The target is a UBX domain-containing protein from Gemmatimonadota, possibly a single domain of it: MATQEPSILKKLLFRYDGAADSEKVKFTSAGGQDWQASLCLHSGTNPQSPRLLVMFRNRTRPKDPQRYTLVPPGYSKVPSEAAKQLSEDDLQKLLASSVEV

The starting design is a 78-residue minibinder: NEYAREDAALIRRLKRLMRHKFDTGVDIMYIAQDIAAAGRATEKQRRDYERNTRLFRRLERQIRETIRRILEVRRRAQ

A model of the two together, with the target as the first chain:
């Protein structure tokens, strides 16, 4: 039976473009690959309490699934300000603990 | 034709399920973040976490089934 891998279908159908106010940062992972982090406020299913989310896209391997995690407390909730506060090392650590979409 | 309409309906369902799963995952992360900040979970937080985790798992199953149905419809259309 010829079937496509489910993660490929999920990647093709689910596209999180981020909110219009997202802030994008390019960085290099610890393994030397080029990534993009997109910072945006996201509310989950409840619109009352948005928190800062980071979405990761592998620019060296653009067919890989996106990954995401919450930005921990202690950073600004304004995406552009949080982007200034997050070092490359911070982004590498967040990427390492992120989950696949 | 019928295959094309069924495929389109399943694709729409898949997109809804994937968005719902993503939002539910974010809700779970919010609860986990709040518990970590407080140092312990309230009974309500524990119930909410468990309920959202069950929903997340159900959505994963529904996504897999929907993908299976799409592939079958496309196979039958050949």
């Amino acid at each position: 039976m010829a079937t496509q891998e489910p993660s490929i279908l999920k990647k093709l159908l689910f596209r999180y473009d981020g909110a219009a106010d997202s802030e994008k940062v390019k960085f290099t992972s610890a393994g030397g690959q080029d990534w993009q982090a997109s910072l945006c406020l996201h509310s989950g299913t409840n619109p009352q309490s948005p928190r800062l989310l980071v979405m990761f896209r592998n620019r060296t391997r653009p067919k890989d699934p996106q990954r995401y995690t919450l930005v921990p407390p202690g950073y600004s909730k304004v995406p552009s300000e949080a982007a200034k506060q997050l070092s490359e090392d911070d982004l590498q650590k967040l990427l390492a603990s992120s989950v696949e979409v | 034709n019928e295959y094309a309409r069924e495929d389109a309906a399943l694709i729409r369902r898949l997109k809804r399920l994937m968005r719902h799963k993503f939002d539910t995952g974010v809700d779970i992360m919010y609860i986990a973040q709040d518990i970590a900040a407080a140092g312990r979970a309230t009974e309500k937080q524990r119930r909410d976490y468990e309920r959202n985790t069950r929903l997340f798992r159900r959505l994963e199953r529904q996504i897999r089934e929907t993908i299976r149905r799409i592939l079958e419809v496309r196979r039958r259309a050949q």

The binder's first helix runs from the target's Leu13 and Phe14, across a largely hydrophobic sheet bearing Tyr16, His42, Met55, Tyr68 and Leu70, to a polar edge at Arg51. Its second helix touches the target around Leu9.

All structures here, and all gains, losses and ties in binding, are computed rather than measured. Mutations are made in the baseline, the best binder so far, and are kept only if the mutant outscores it.

## Mutant 1

What does Q33Y do?

Prediction: The modelled interaction gets weaker. Binder Gln33 hydrogen-bonds to the target's Arg51 and the backbone of its Val71. Tyrosine probably cannot reproduce this pair of bonds, though the mutant cannot be placed reliably.

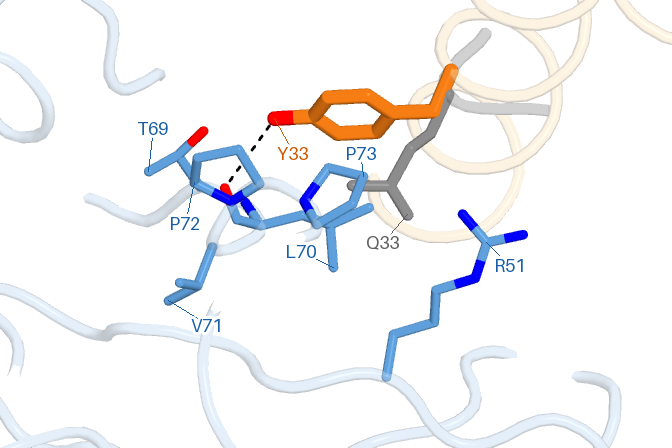
Q33Y near target Arg51, Leu70 and Val71, with the old side chain gray, the new one orange and target residues blue. Throughout, dashed lines are the polar contacts of just the one model drawn; the text goes by what most predictions agree on, which may be fewer bonds.

## Mutant 2

How does K21L/F22L/D27P fare?

Prediction: It scores far below the baseline. No dependable pose emerges. Leucine may underfill binder Phe22's site among target Phe14, Tyr16, Met55 and Tyr68, while proline may distort the helix and cannot replace binder Asp27's hydrogen bonds to target Thr45.

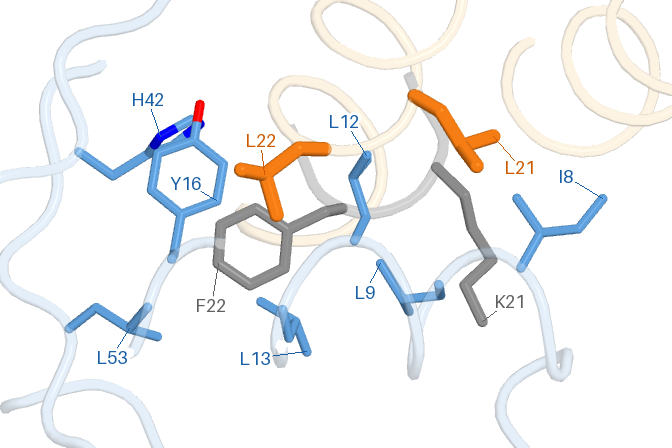
F22L and K21L near target Leu13, Tyr16 and His42.

## Mutant 3

What comes of F22W/Q33I?

Prediction: The pair is computed to be unfavorable. The binder's placement becomes uncertain. Tryptophan may crowd the phenylalanine's site, and isoleucine lacks the amide that bonds to target Arg51 and Val71.

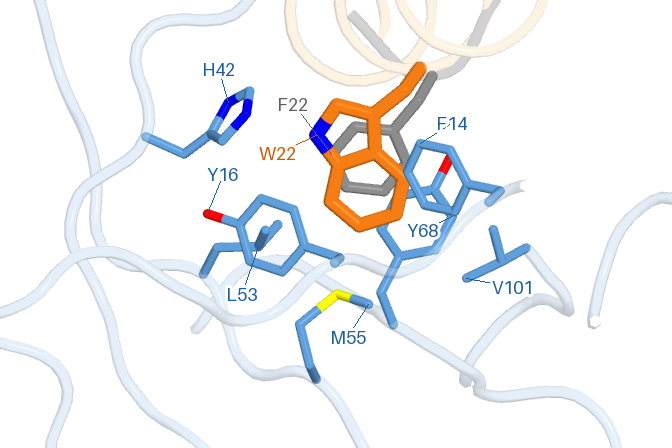
F22W laid onto the baseline pose, among target Phe14, Tyr16, Met55 and Tyr68.

## Mutant 4

What about M18D/F22W/Q33W?

Prediction: It is predicted to destabilize the complex greatly. With no trustworthy pose, the cause is conjecture: a charge replaces the methionine lying against target Phe14, and two bulky rings need room.

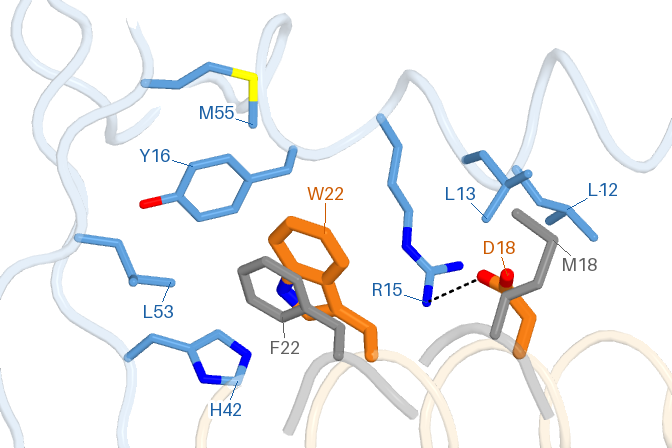
F22W and M18D near target Leu13, Arg15 and Tyr16.

## Mutant 5

How does L14V compare?

Prediction: It scores about level with the baseline. Valine touches target Leu13 as leucine does, and binder Met18 gains a contact there, so the smaller hydrophobic side chain seems tolerated.

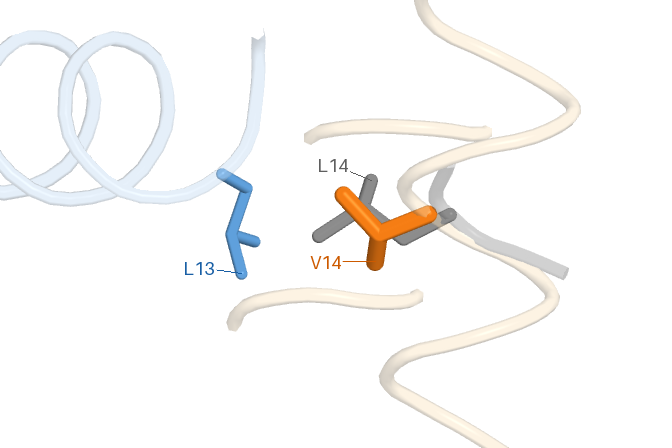
L14V beside target Leu13.

## Mutant 6

What is the effect of A4E?

Prediction: The modelled interaction is essentially unchanged. Neither residue makes lasting contact with the target from this early helix position, although binder Met18 again picks up target Leu13.

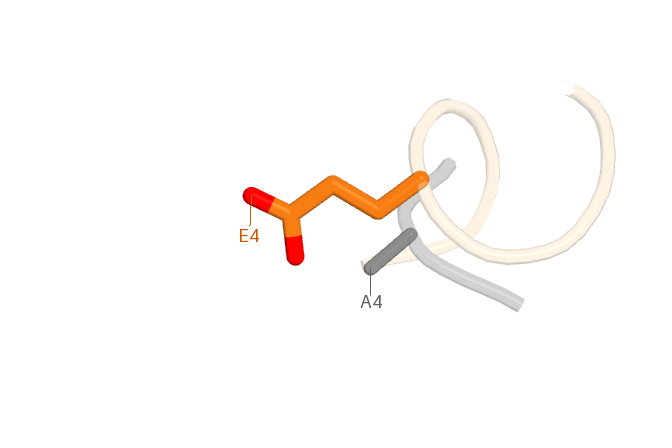
A4E, with no target residue near enough to draw.

## Mutant 7

Where does D23Q/M29Y/Q33F land?

Prediction: It scores far below the baseline. Its pose is unresolved. Two aromatic rings may fit poorly where binder Met29 and Gln33 meet target Leu70, and glutamine may disturb binder Asp23's fit against target Gly44 and Thr45.

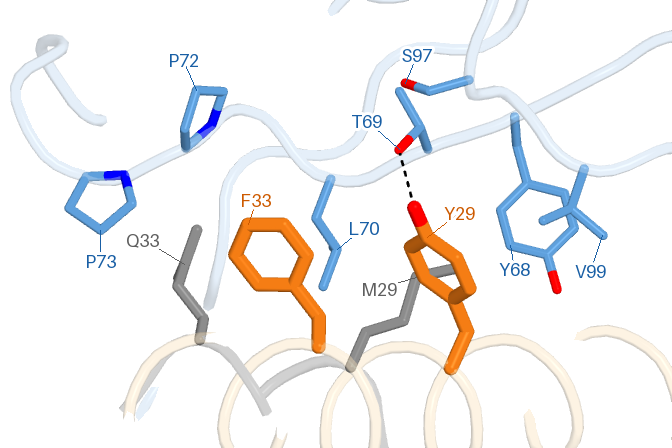
M29Y and Q33F near target Tyr68, Leu70 and Pro73.

## Mutant 8

What happens with N1S/M29L/T42S?

Prediction: The modelled interaction gets much stronger, and this becomes the baseline. Binder Leu29 keeps methionine's contacts with target Tyr68, Thr69 and Leu70, though not Val99, and binder Asp23 gains a hydrogen bond to target His42. Both serines lie in loops off the interface. The less flexible leucine may suit this strand, but its effect is not isolated.

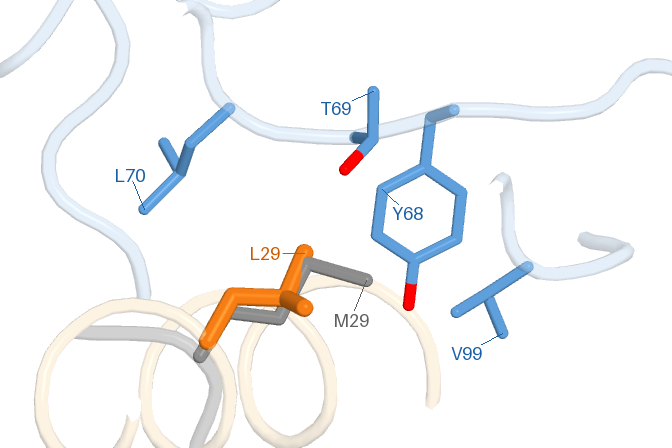
M29L near target Tyr68, Thr69, Leu70 and Val99.

## Mutant 9

How does M18R/H20R/G25H fare?

Prediction: It is computed to be highly unfavorable. Binder His25 gains a hydrogen bond to target Tyr68, but binder Val26 loses that ring and Leu29 loses target Thr69, suggesting crowding. Binder Arg18 gives up methionine's hydrophobic contact with target Leu13, while position 20 stays off the interface.

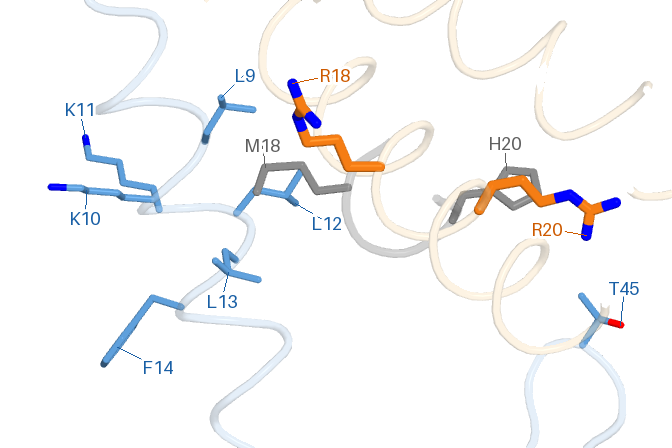
M18R and H20R near target Leu12, Leu13 and Phe14.

## Mutant 10

What does K15L do?

Prediction: It scores below the baseline. Leucine reaches target Leu13, whereas lysine has no regular partner, but the bond from binder Asp23 to target His42 disappears. These contacts alone do not settle why it falls behind.

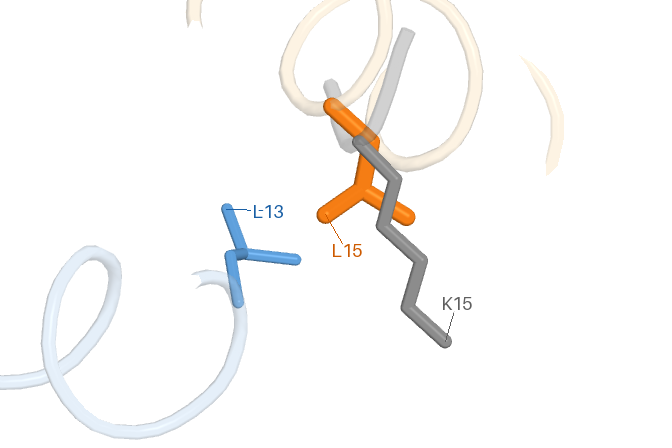
K15L beside target Leu13.

## Mutant 11

What about V26I?

Prediction: It is predicted to stabilize the complex and is carried forward. The larger side chain keeps target Leu53 and Tyr68 and trades Gly44 for His42, plausibly filling the space over the sheet better. Binder Phe22 loses contact with target His42 and Val101, and binder Asp23 its hydrogen bond, so that bond appears dispensable.

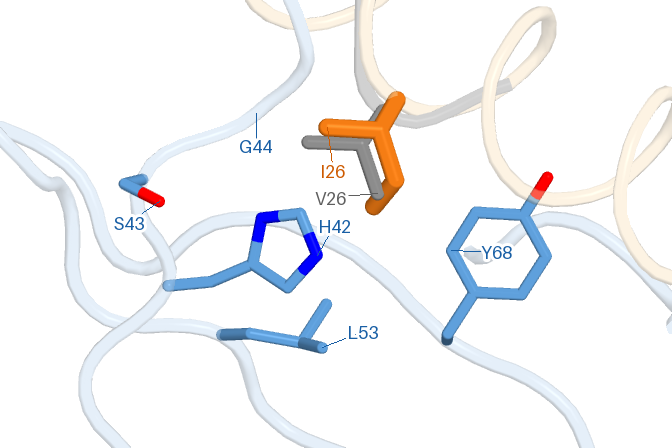
V26I near target His42, Leu53 and Tyr68.

## Mutant 12

What comes of M18S/I26L?

Prediction: It scores above the baseline and replaces it. Binder Ser18 keeps target Leu13 and adds Phe14, hydrogen-bonding to its backbone. Binder Leu26 retains target His42 and Tyr68 but not Leu53. The binder's Ile11 and Leu14 now reach target Leu12, and its Arg19 reaches target Phe14. A small serine may let the helix settle closer, although either mutation could be responsible.

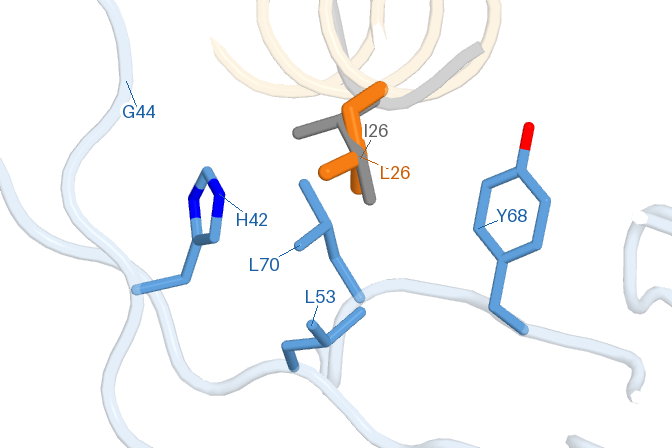
I26L near target His42, Leu53 and Tyr68.

## Mutant 13

How does R19W/K21L compare?

Prediction: The modelled interaction gets much weaker. No convincing pose is found. Leucine cannot make binder Lys21's hydrogen bond to the backbone of target Glu100, and tryptophan may be too bulky where arginine rests on target Phe14.

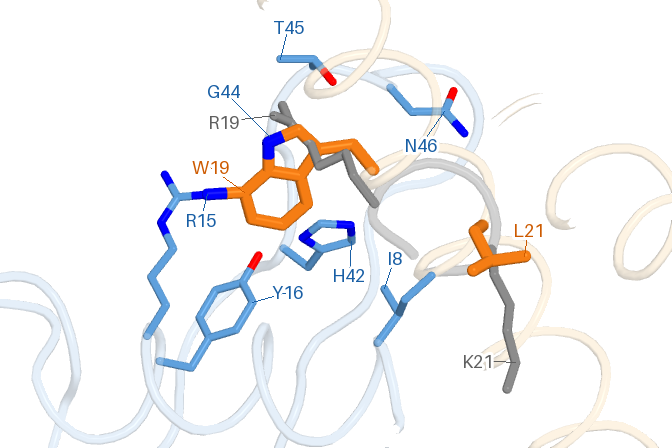
R19W and K21L near target Arg15, Tyr16 and His42.

## Mutant 14

What happens with K21H/F22L/Q33Y?

Prediction: The mutant scores far below the baseline. It docks differently. Binder His21 lacks the bond to target Glu100, and binder Leu22 keeps only target Tyr16 of phenylalanine's partners. Binder Tyr33 bonds to target Tyr68 and Thr69 instead of Arg51 and Val71, apparently without making up the loss.

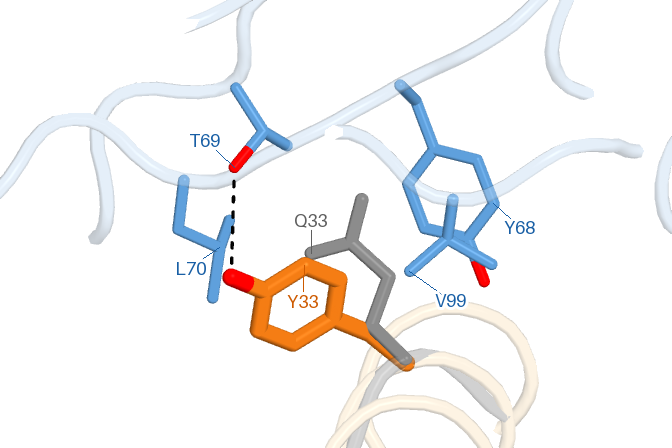
Q33Y near target Tyr68, Thr69 and Leu70, with the old binder laid onto the new pose.

## Mutant 15

What is the effect of L29A/Y30I/Q33E?

Prediction: A large destabilization is expected. Alanine no longer reaches the target strand around Thr69. Isoleucine still touches target Arg51 and Leu70 but lacks tyrosine's hydrogen bonds to His42 and Gly44, and binder Ser18 loses its hydrogen bond too. Glutamate's new salt bridge with target Arg51 evidently does not compensate.

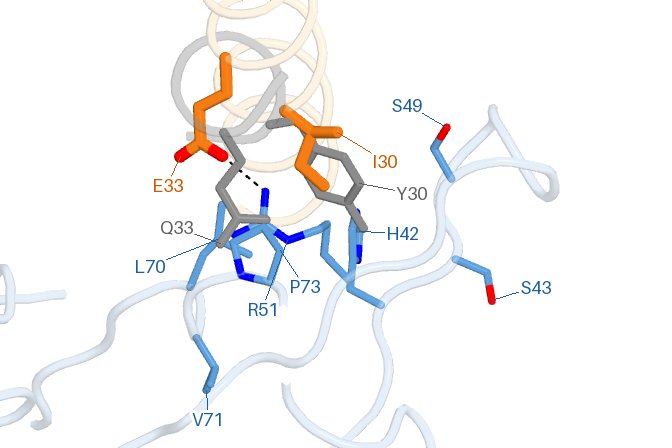
Y30I and Q33E near target His42, Arg51 and Leu70.

## Mutant 16

Where does G25M/R74F land?

Prediction: It is computed to be strongly unfavorable. Methionine adds packing against target Tyr68 and Val99, while phenylalanine, like the arginine it replaces on the second helix, only grazes target Leu9. Binder Ser18 loses its bond to target Phe14, but the contacts hardly explain so large a drop.

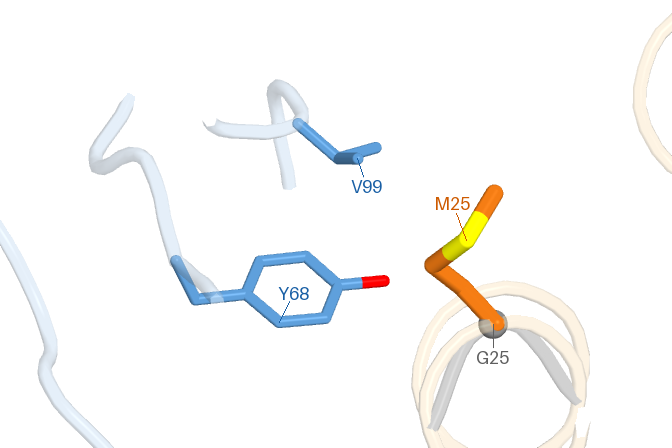
G25M beside target Tyr68 and Val99.

## Mutant 17

How does L14F/K21T/Q33F fare?

Prediction: The modelled interaction weakens sharply. In a different pose, binder position 14 leaves target Leu12 and Leu13, and threonine loses lysine's hold on target Glu100 and Val101. Binder Phe33 lies along target Tyr68 to Leu70, with no amide for hydrogen bonding.

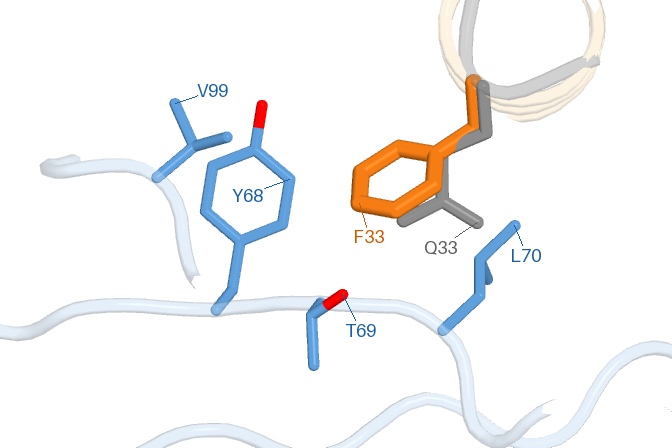
Q33F near target Tyr68, Thr69 and Leu70, with the old binder laid onto the new pose.

## Mutant 18

What does K15W/S18I do?

Prediction: It scores below the baseline. The pose shifts, and tryptophan gains packing against target Ile8, Lys11 and Leu12. Isoleucine meets target Leu9 instead of Leu13 and Phe14, without serine's hydrogen bond. Binder Ile11, Leu14 and Arg19 also lose contacts, suggesting that the added bulk displaces the helix.

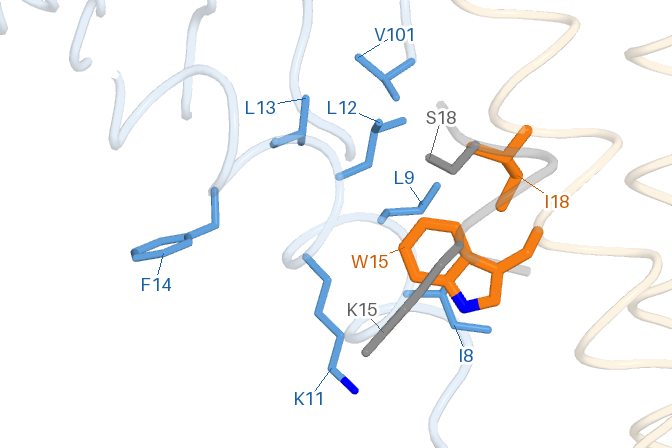
S18I and K15W near target Ile8, Leu9, Leu12 and Phe14.

## Mutant 19

What about K21I/L26H?

Prediction: It is predicted to destabilize the complex severely. The binder cannot be positioned with confidence. Isoleucine cannot supply lysine's bond to target Glu100, and polar histidine probably suits the space between target His42 and Tyr68 less well than leucine.

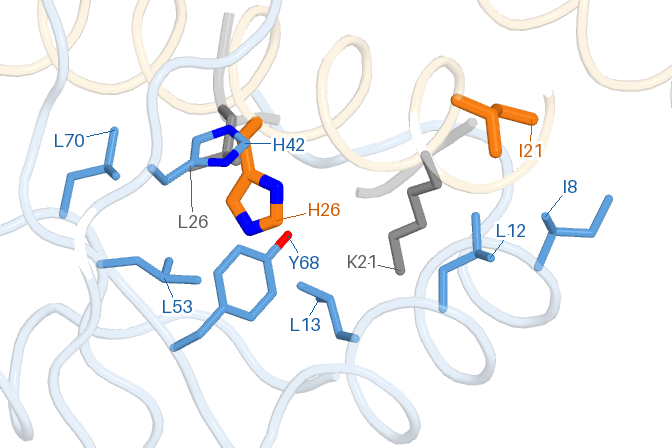
L26H and K21I near target His42, Leu53 and Tyr68.

## The resulting design

Mutant 12 is the best overall. It carries N1S/M18S/V26L/M29L/T42S and scores far above the starting design, with a confidently predicted interface.

Its sequence is: SEYAREDAALIRRLKRLSRHKFDTGLDILYIAQDIAAAGRASEKQRRDYERNTRLFRRLERQIRETIRRILEVRRRAQ

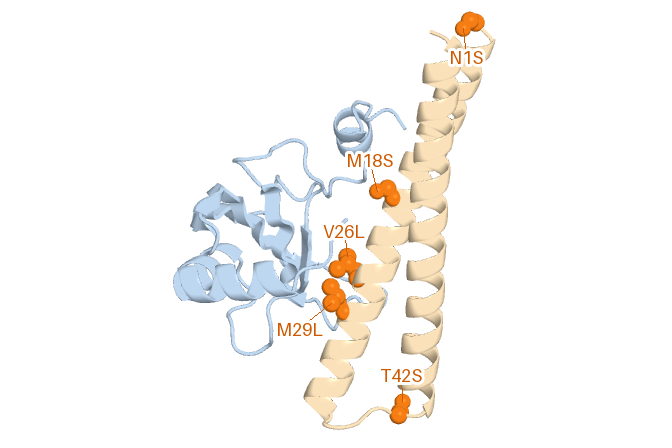
The final complex, with the target pale blue, the binder pale orange and side chains that differ from the start as orange spheres.

## What does this target want from a binder?

The predictions favor a helix with a hydrophobic middle: binder Phe22 against target Phe14, Tyr16, Met55 and Tyr68, with leucine or isoleucine at 26 and leucine at 29 also meeting Tyr68. Binder Ile11 and Leu14 cover the target's Leu12 and Leu13. From the second helix, Ile67, Ile70 and Leu71 gather on target Leu9, and binder Phe56 meets target Val99.

Around this core, they favor well-placed polar groups: binder Ser18 and Lys21 bonding to the backbones of target Phe14 and Glu100, binder Tyr30 to target His42 and Gly44, and binder Gln33 and Asp34 to target Arg51.

They disfavor replacing binder Gln33, notably with an aromatic ring, and putting leucine at 15. Replacing binder Lys21 or Phe22, enlarging Gly25, or placing a charge at 18 also looks unfavorable, though that evidence comes only from combined mutations.